Mutating a nanobody against a PqqD family protein

Target, a PqqD family protein from Nitrososphaerota: MEEVRLKRRGALFKDEEGGLLLVNDDNQAFKVDEVVAYIWSICDGKTVNEVVMEFAKISNVEADEVRQPLMSLLEKLRSVSLIE

Starting nanobody, numbered sequentially along the chain: QVQLQESGGGLVQAGGSLRLSCAASERISSFPSTGWYRQAPGKEREFVATIAWDGSTGYADSVKGRFTISRDNAKNTVYLQMNSLKPEDTAVYYCAAWLLRGLTLGLYWGQGTQVTVSS

Structure prediction before any mutation:
């Protein structure tokens, strides 16, 4: 059931103060941190488990420990049309 | 800013028990996960245990069956019950927690508590 691959929507850019924004296809802008921008940028074409394993490796944390945080984030991104 | 404070460390003989506590400055029930890591001198930090917001738990193989993670949402505290301690369990134990606020995801670490298991 984790075989569905994520599809990235929207675009990333910086605001006037150097902060990061993700803008969905409905022109709604969301402030994000570097972690969220990274997850969004790498998720295209990957399963949830692939994103979890990749992020755990980069962050030097256990995949089982970060799985729920990442799943919660991905659901939030979907809820605001930044992934599908 | 989230603050995490560990307590309950100390010196104990092999075979003994300790309970570590991690108290959070914000509602810990809102964190997607909270967990424990440890670092012994000259070694890399390693995972010990985690508890997710839905109550599910995970453990490193080296502690499975001996350590139990639990959470008390009313006291805003996560516990690590450590039984049948071995000298190899000697390390600084760190609490770690993830917090998602809107579209920001932070990882926060406590300052650590020393556990020393003498043979």
């Amino acid at each position: 059931m984790e075989e569905v691959r994520l599809k990235r929507r929207g675009a990333l850019f910086k605001d006037e103060e150097g902060g990061l924004l993700l803008v969905n296809d409905d022109n709604q802008a969301f402030k994000v941190d570097e972690v969220v921008a990274y997850i969004w940028s790498i998720c295209d074409g990957k399963t949830v488990n692939e994103v979890v394993m990749e992020f755990a490796k980069i962050s030097n944390v256990e995949a089982d420990e970060v799985r729920q945080p990442l799943m919660s984030l991905l659901e939030k991104l979907r809820s605001v049309s930044l992934i599908e | 800013q989230v603050q995490l404070q560990e307590s309950g460390g100390g010196l104990v003989q092999a075979g003994g028990s300790l309970r570590l506590s991690c108290a959070a400055s914000e509602r810990i029930s809102s964190f997607p996960s909270t967990g424990w890591y440890r670092q012994a001198p000259g070694k890399e930090r390693e995972f010990v245990a985690t508890i997710a917001w839905d109550g599910s738990t995970g453990y490193a193989d080296s502690v499975k069956g001996r350590f139990t993670i639990s959470r008390d949402n009313a006291k805003n505290t996560v516990y690590l019950q450590m039984n049948s301690l071995k000298p190899e369990d000697t390390a600084v134990y760190y609490c770690a927690a993830w917090l998602l606020r809107g579209l920001t995801l932070g990882l926060y670490w406590g300052q650590g508590t020393q556990v020393t298991v003498s043979s």

Nothing here is measured: all structures and effects on binding are computed predictions.

1. Binder S33, in CDR1, hydrogen-bonds to the backbone of target E65 and rests against P69. What is the binding consequence of S33Y? Prediction: reduced binding, so the starting sequence remains the working design. The candidate cannot be placed reliably on the target. A tyrosine ring is probably too large for a spot so close to the target's backbone.

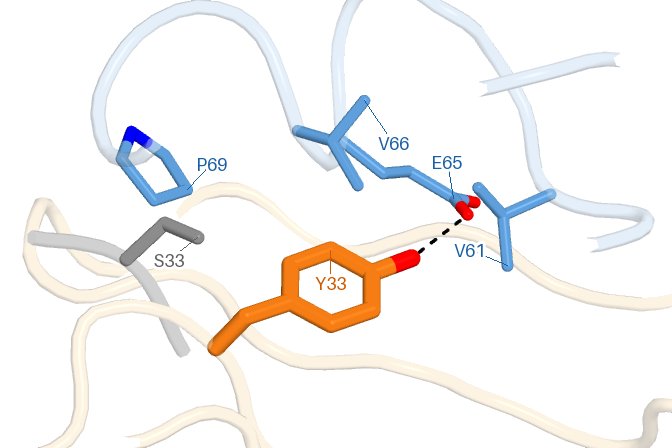
S33Y with target V61, E65, V66 and P69, showing the old side chain in gray, the new one in orange and target residues in blue. Each close-up shows one of several predicted models, with close polar atoms joined by dashes; only those that persist from model to model count as bonds in the text.

2. Binder F31, in CDR1, makes no lasting contact with the target. If you introduce F31L, does binding go down? Prediction: no, it holds about steady, and the working design keeps F31. Leucine does not engage the target either, which may be why the exchange matters little.

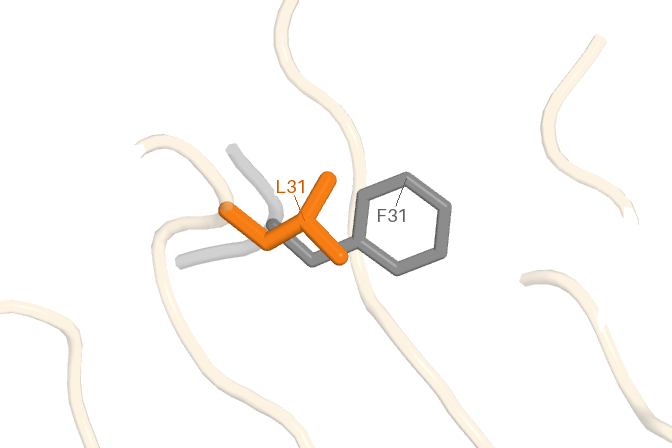
F31L, with no target residue near enough to draw.

3. Binder T104, in CDR3, lies against target D33. If you try T104S, what would you anticipate for binding? Prediction: a decline, and the mutation is set aside. The modelled pose is uncertain, so contacts offer no explanation. Serine keeps the hydroxyl but lacks threonine's methyl group, which might support packing or loop shape in this sequence.

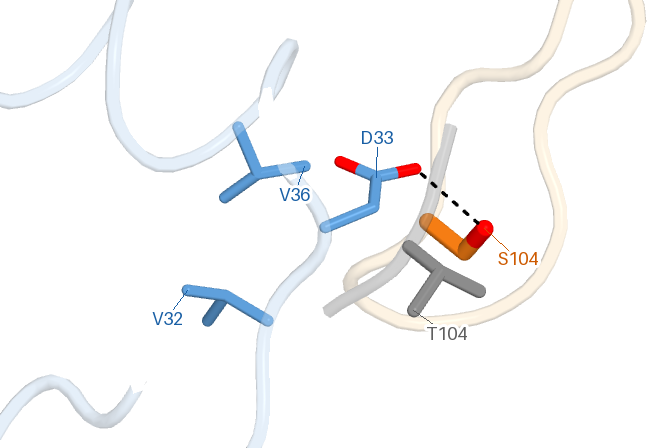
T104S with target V32, D33 and V36.

4. Binder W53, in CDR2, grazes target Q68 and S72. In CDR3, T104 lies against target D33, while G106 has no stable partner. How does W53S+T104S+G106R alter the interaction? Prediction: it is enhanced, and this becomes the working design. S53 makes no consistent contact, S104 hydrogen-bonds to target D33, and R106 just reaches that residue. Binder L105 also gains contact with target P69. A hydroxyl and a nearby positive charge plausibly suit the acidic D33, but no single mutation can take the credit. Since T104S alone is unfavorable, its companions apparently change or outweigh its effect.

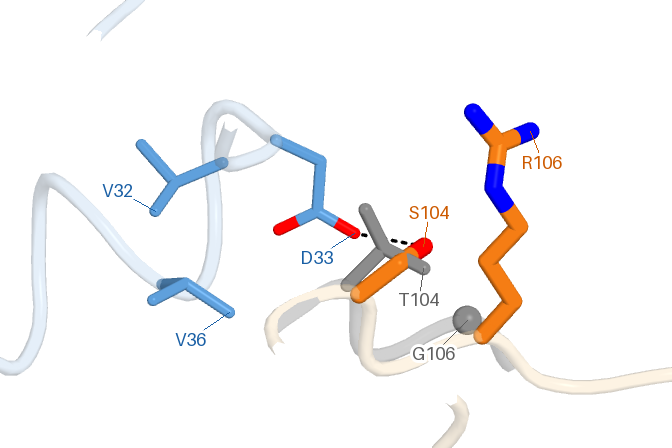
T104S+G106R with target V32, D33 and V36.

5. Binder P32, in CDR1, now sits against P69 and S72 on a target helix. What does P32A mean for binding? Prediction: enhanced binding, and A32 is carried forward. Alanine keeps the contact with P69 but not S72. Binder Y37 regains a hydrogen bond to the backbone of target E62, while binder L105 leaves P69. Removing the rigid proline ring may let the loop settle more comfortably.

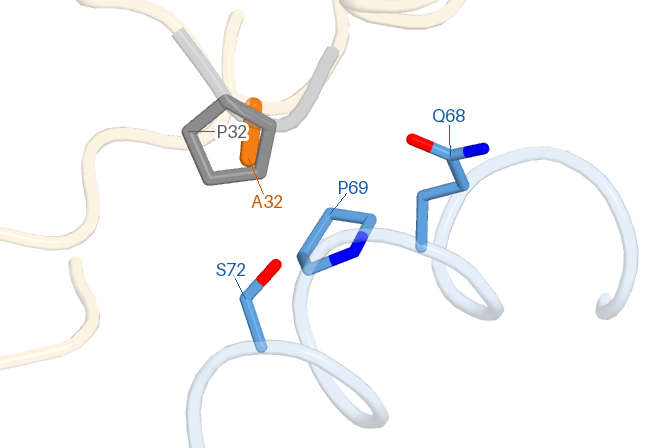
P32A with target Q68, P69 and S72.

6. Binder D54, in CDR2, brushes target Q68. In CDR3, W98 covers target F55, V61, E65, V66 and P69, and L103 nestles among target F30, V32, K76 and L77. Does binding go down with D54H+W98R+L103M? Prediction: yes, it drops sharply, and none of the mutations is kept. No dependable pose emerges. Putting charged arginine on tryptophan's largely hydrophobic patch is a likely cause, though the other mutations may contribute.

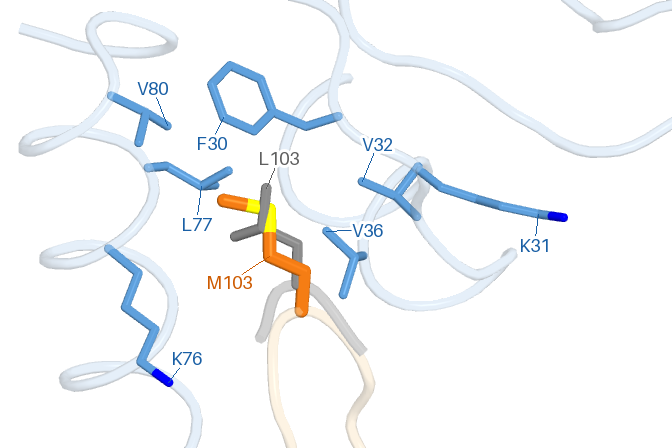
L103M with target residues including F30, V32, K76 and L77.

7. Binder S104 hydrogen-bonds to target D33. What would you expect for binding from S104W? Prediction: a decline, so S104 stays. Tryptophan lies against target V32 and D33 and hydrogen-bonds to the backbone of K31. The bond to D33 disappears, as does the one from binder Y37 to target E62. The added packing apparently fails to repay those losses.

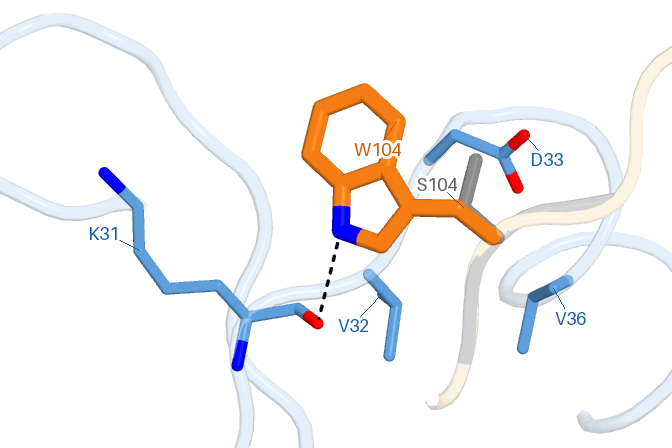
S104W with target K31, V32, D33 and V36.

8. Binder L100, in CDR3, leans on the target helix at S72, L73 and K76. How does L100D alter the interaction? Prediction: it is greatly diminished, and L100 is retained. The candidate has no trustworthy placement. Although target K76 offers a positive charge, aspartate probably cannot replace leucine's hydrophobic packing and is costly to bury beside L73.

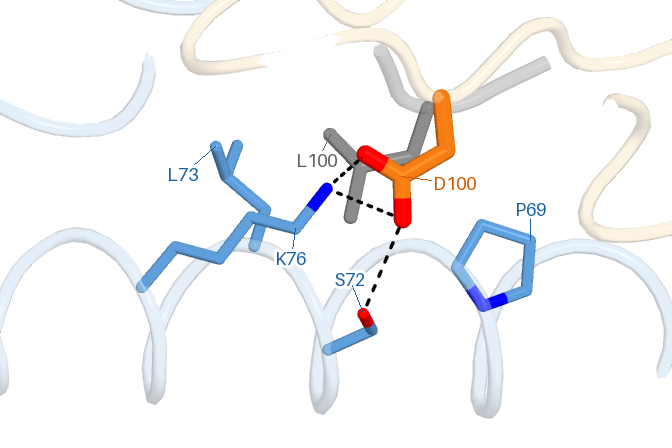
L100D with target P69, S72, L73 and K76.

9. In the working design, binder S53 hydrogen-bonds to target Q68, and binder L100 meets target S72, L73 and K76. Binder L105 touches target V35 and bonds through its own backbone to target D33. What is the binding consequence of S53T+L100F+L105H? Prediction: much reduced binding, and the candidate is dropped. Its pose is too uncertain to read. Phenylalanine may crowd the helix, and histidine may be too polar for V35, but the effects cannot be separated.

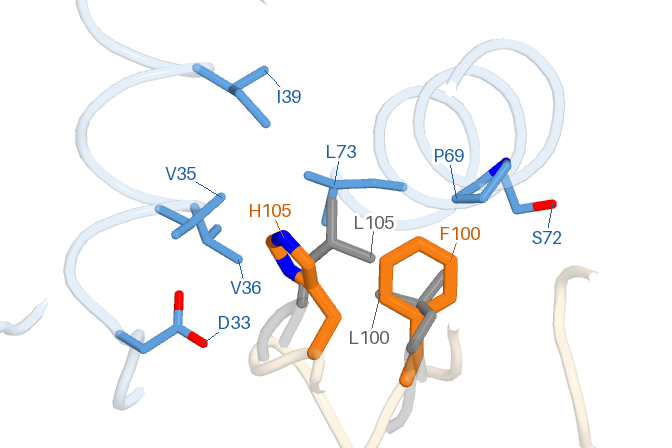
L100F+L105H with target residues including D33, V35, S72 and L73.

10. Binder L107, in CDR3, only skims target V61. If you introduce L107R, does binding go down? Prediction: no, it goes up, and R107 joins the working design. Arginine forms a salt bridge with target E65. Binder T50 and L105 gain contact with target D64 and P69 respectively, while binder Y37 loses its bond to target E62. Trading a marginal hydrophobic contact for a charge pair likely explains the gain.

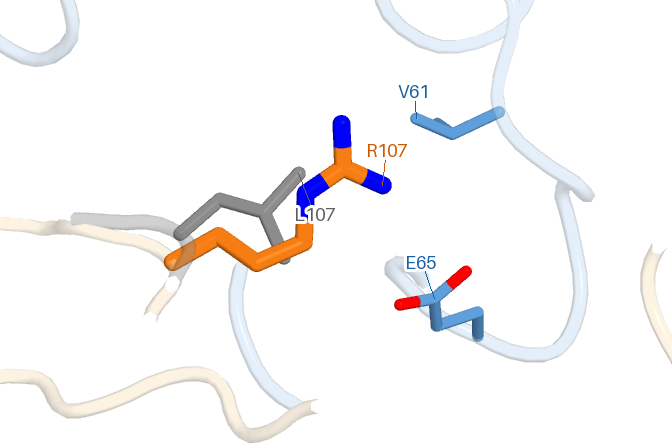
L107R with target V61 and E65.

11. Binder A32 touches target P69, binder S104 hydrogen-bonds to target D33, and binder R107 pairs with target E65. What would you anticipate for binding from A32L+S104T+R107L? Prediction: a steep decline, leaving the working design unchanged. No convincing complex is found. Leucine at 107 cannot form the salt bridge, and leucine at 32 may crowd the helix, though each mutation's share is unknown.

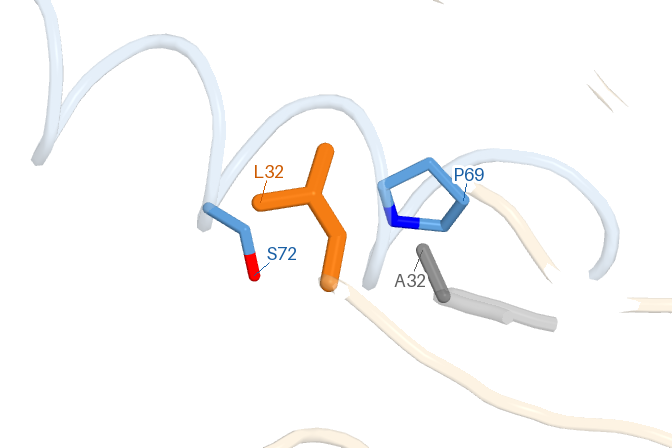
A32L with target P69 and S72.

12. Binder S33 bonds to the backbone of target E65 and contacts P69. How does S33N alter the interaction? Prediction: it is greatly diminished, so serine stays. Asparagine makes the same contacts, so they do not explain the loss. Taken with S33Y, the result suggests that this position has little room for a larger side chain.

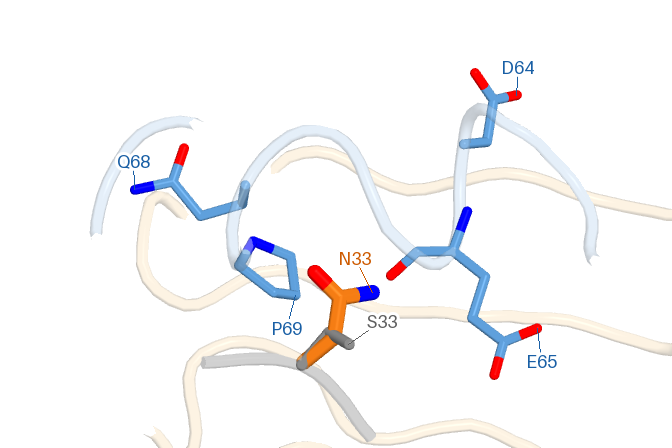
S33N with target D64, E65, Q68 and P69.

13. Binder S33 meets target E65 and P69, binder T50 in CDR2 rests on target D64 and E65, and binder S104 bonds to target D33. What does S33N+T50Y+S104H do to binding? Prediction: much reduced binding, and nothing is carried forward. N33 keeps serine's contacts, Y50 only grazes D64, and binder W98 loses its packing against E65. H104 trades the D33 hydrogen bond for one to the backbone of target K31, lying against V32 and D33 as tryptophan does. S33N is very damaging alone and could account for the result.

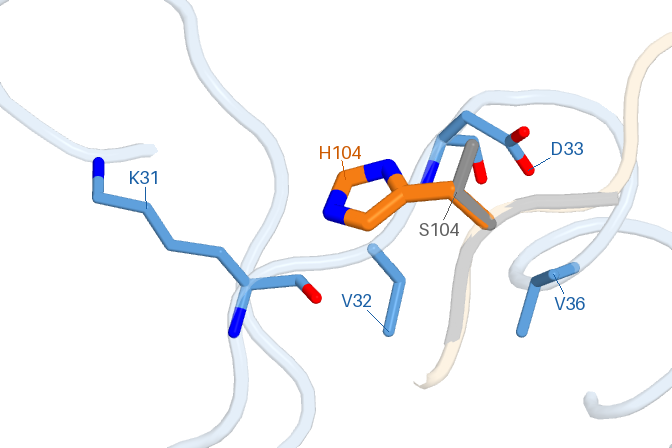
S104H with target K31, V32, D33 and V36.

14. Binder T34, in CDR1, has no persistent contact with the target. Does binding go down with T34I? Prediction: no, it goes up, and I34 enters the working design. Isoleucine has no stable target contact either, so the interface does not explain the gain. Better packing within the nanobody is one possibility.

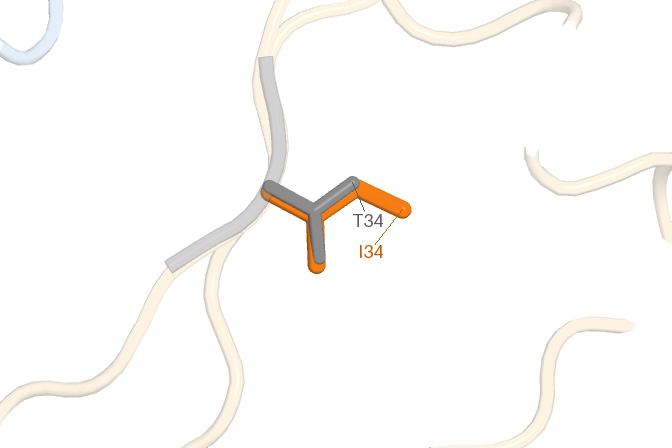
T34I, with no target residue near enough to draw.

15. Binder W98 covers target F55, E65, V66 and P69 and hydrogen-bonds to E65. Binder S104 bonds to target D33, which binder R106 lightly touches. What would you expect for binding from W98K+S104G+R106L? Prediction: a large decline, and the candidate is discarded. Its position on the target is unresolved. As with the candidate containing W98R, losing the aromatic ring is a plausible cause, but the hydroxyl and positive charge near D33 vanish too.

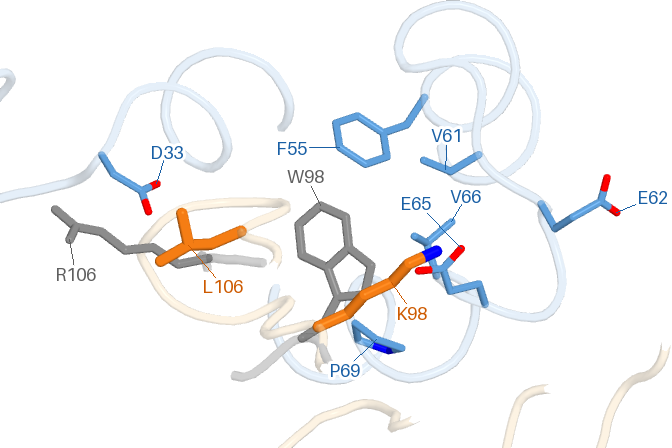
W98K+R106L laid onto the earlier design's pose, with target residues including D33, F55, E65, V66 and P69.

16. Binder A32 sits against target P69. How does A32T alter the interaction? Prediction: it is essentially unaltered, and the working design keeps A32. Threonine also touches P69, while binder L100 loses contact with target K76. A modest increase in size seems tolerable here.

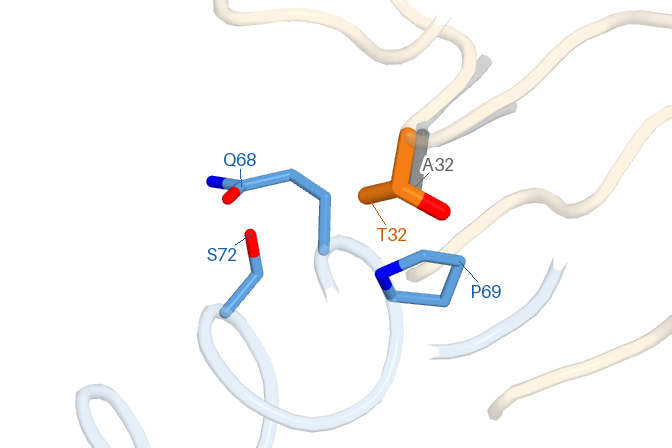
A32T with target Q68, P69 and S72.

The best design overall carries P32A+T34I+W53S+T104S+G106R+L107R. It is predicted to bind far better than the starting nanobody, and its interface is modelled with confidence.

Final sequence: QVQLQESGGGLVQAGGSLRLSCAASERISSFASIGWYRQAPGKEREFVATIASDGSTGYADSVKGRFTISRDNAKNTVYLQMNSLKPEDTAVYYCAAWLLRGLSLRRYWGQGTQVTVSS

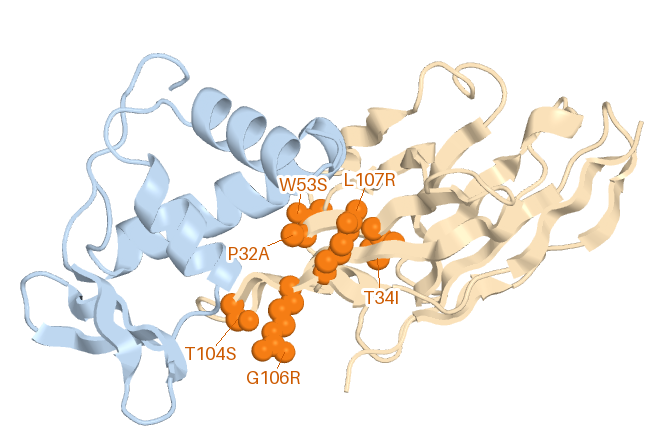
The final complex, with the target in pale blue, the binder in pale orange and side chains that differ from the start as orange spheres.

Against this target, the predictions favor a CDR3 with hydrophobic anchors. Binder W98 spreads its ring over target F55, E65, V66 and P69. Among the binder's leucines, L100 meets target S72, L73 and K76, L103 meets target F30, V32, K76 and L77, and L105 meets target V35 and P69. Only L100 is tested alone, so the case for the others rests on contacts and combined mutations.

Around these anchors, the predictions favor partners for the target's acidic residues. Target E65 takes a salt bridge from binder R107 and hydrogen bonds from S33, W98 and framework Y37. Target D33 takes hydrogen bonds from the backbone of binder L105 and from S104, a serine that brings a gain only alongside W53S+G106R. In CDR1, they favor alanine or threonine at 32, serine at 33 and isoleucine at 34. They argue against enlarging binder residue 33, placing a bulky ring at 104, giving up the salt bridge at 107, or putting a charge on the anchor at 100 and probably at 98.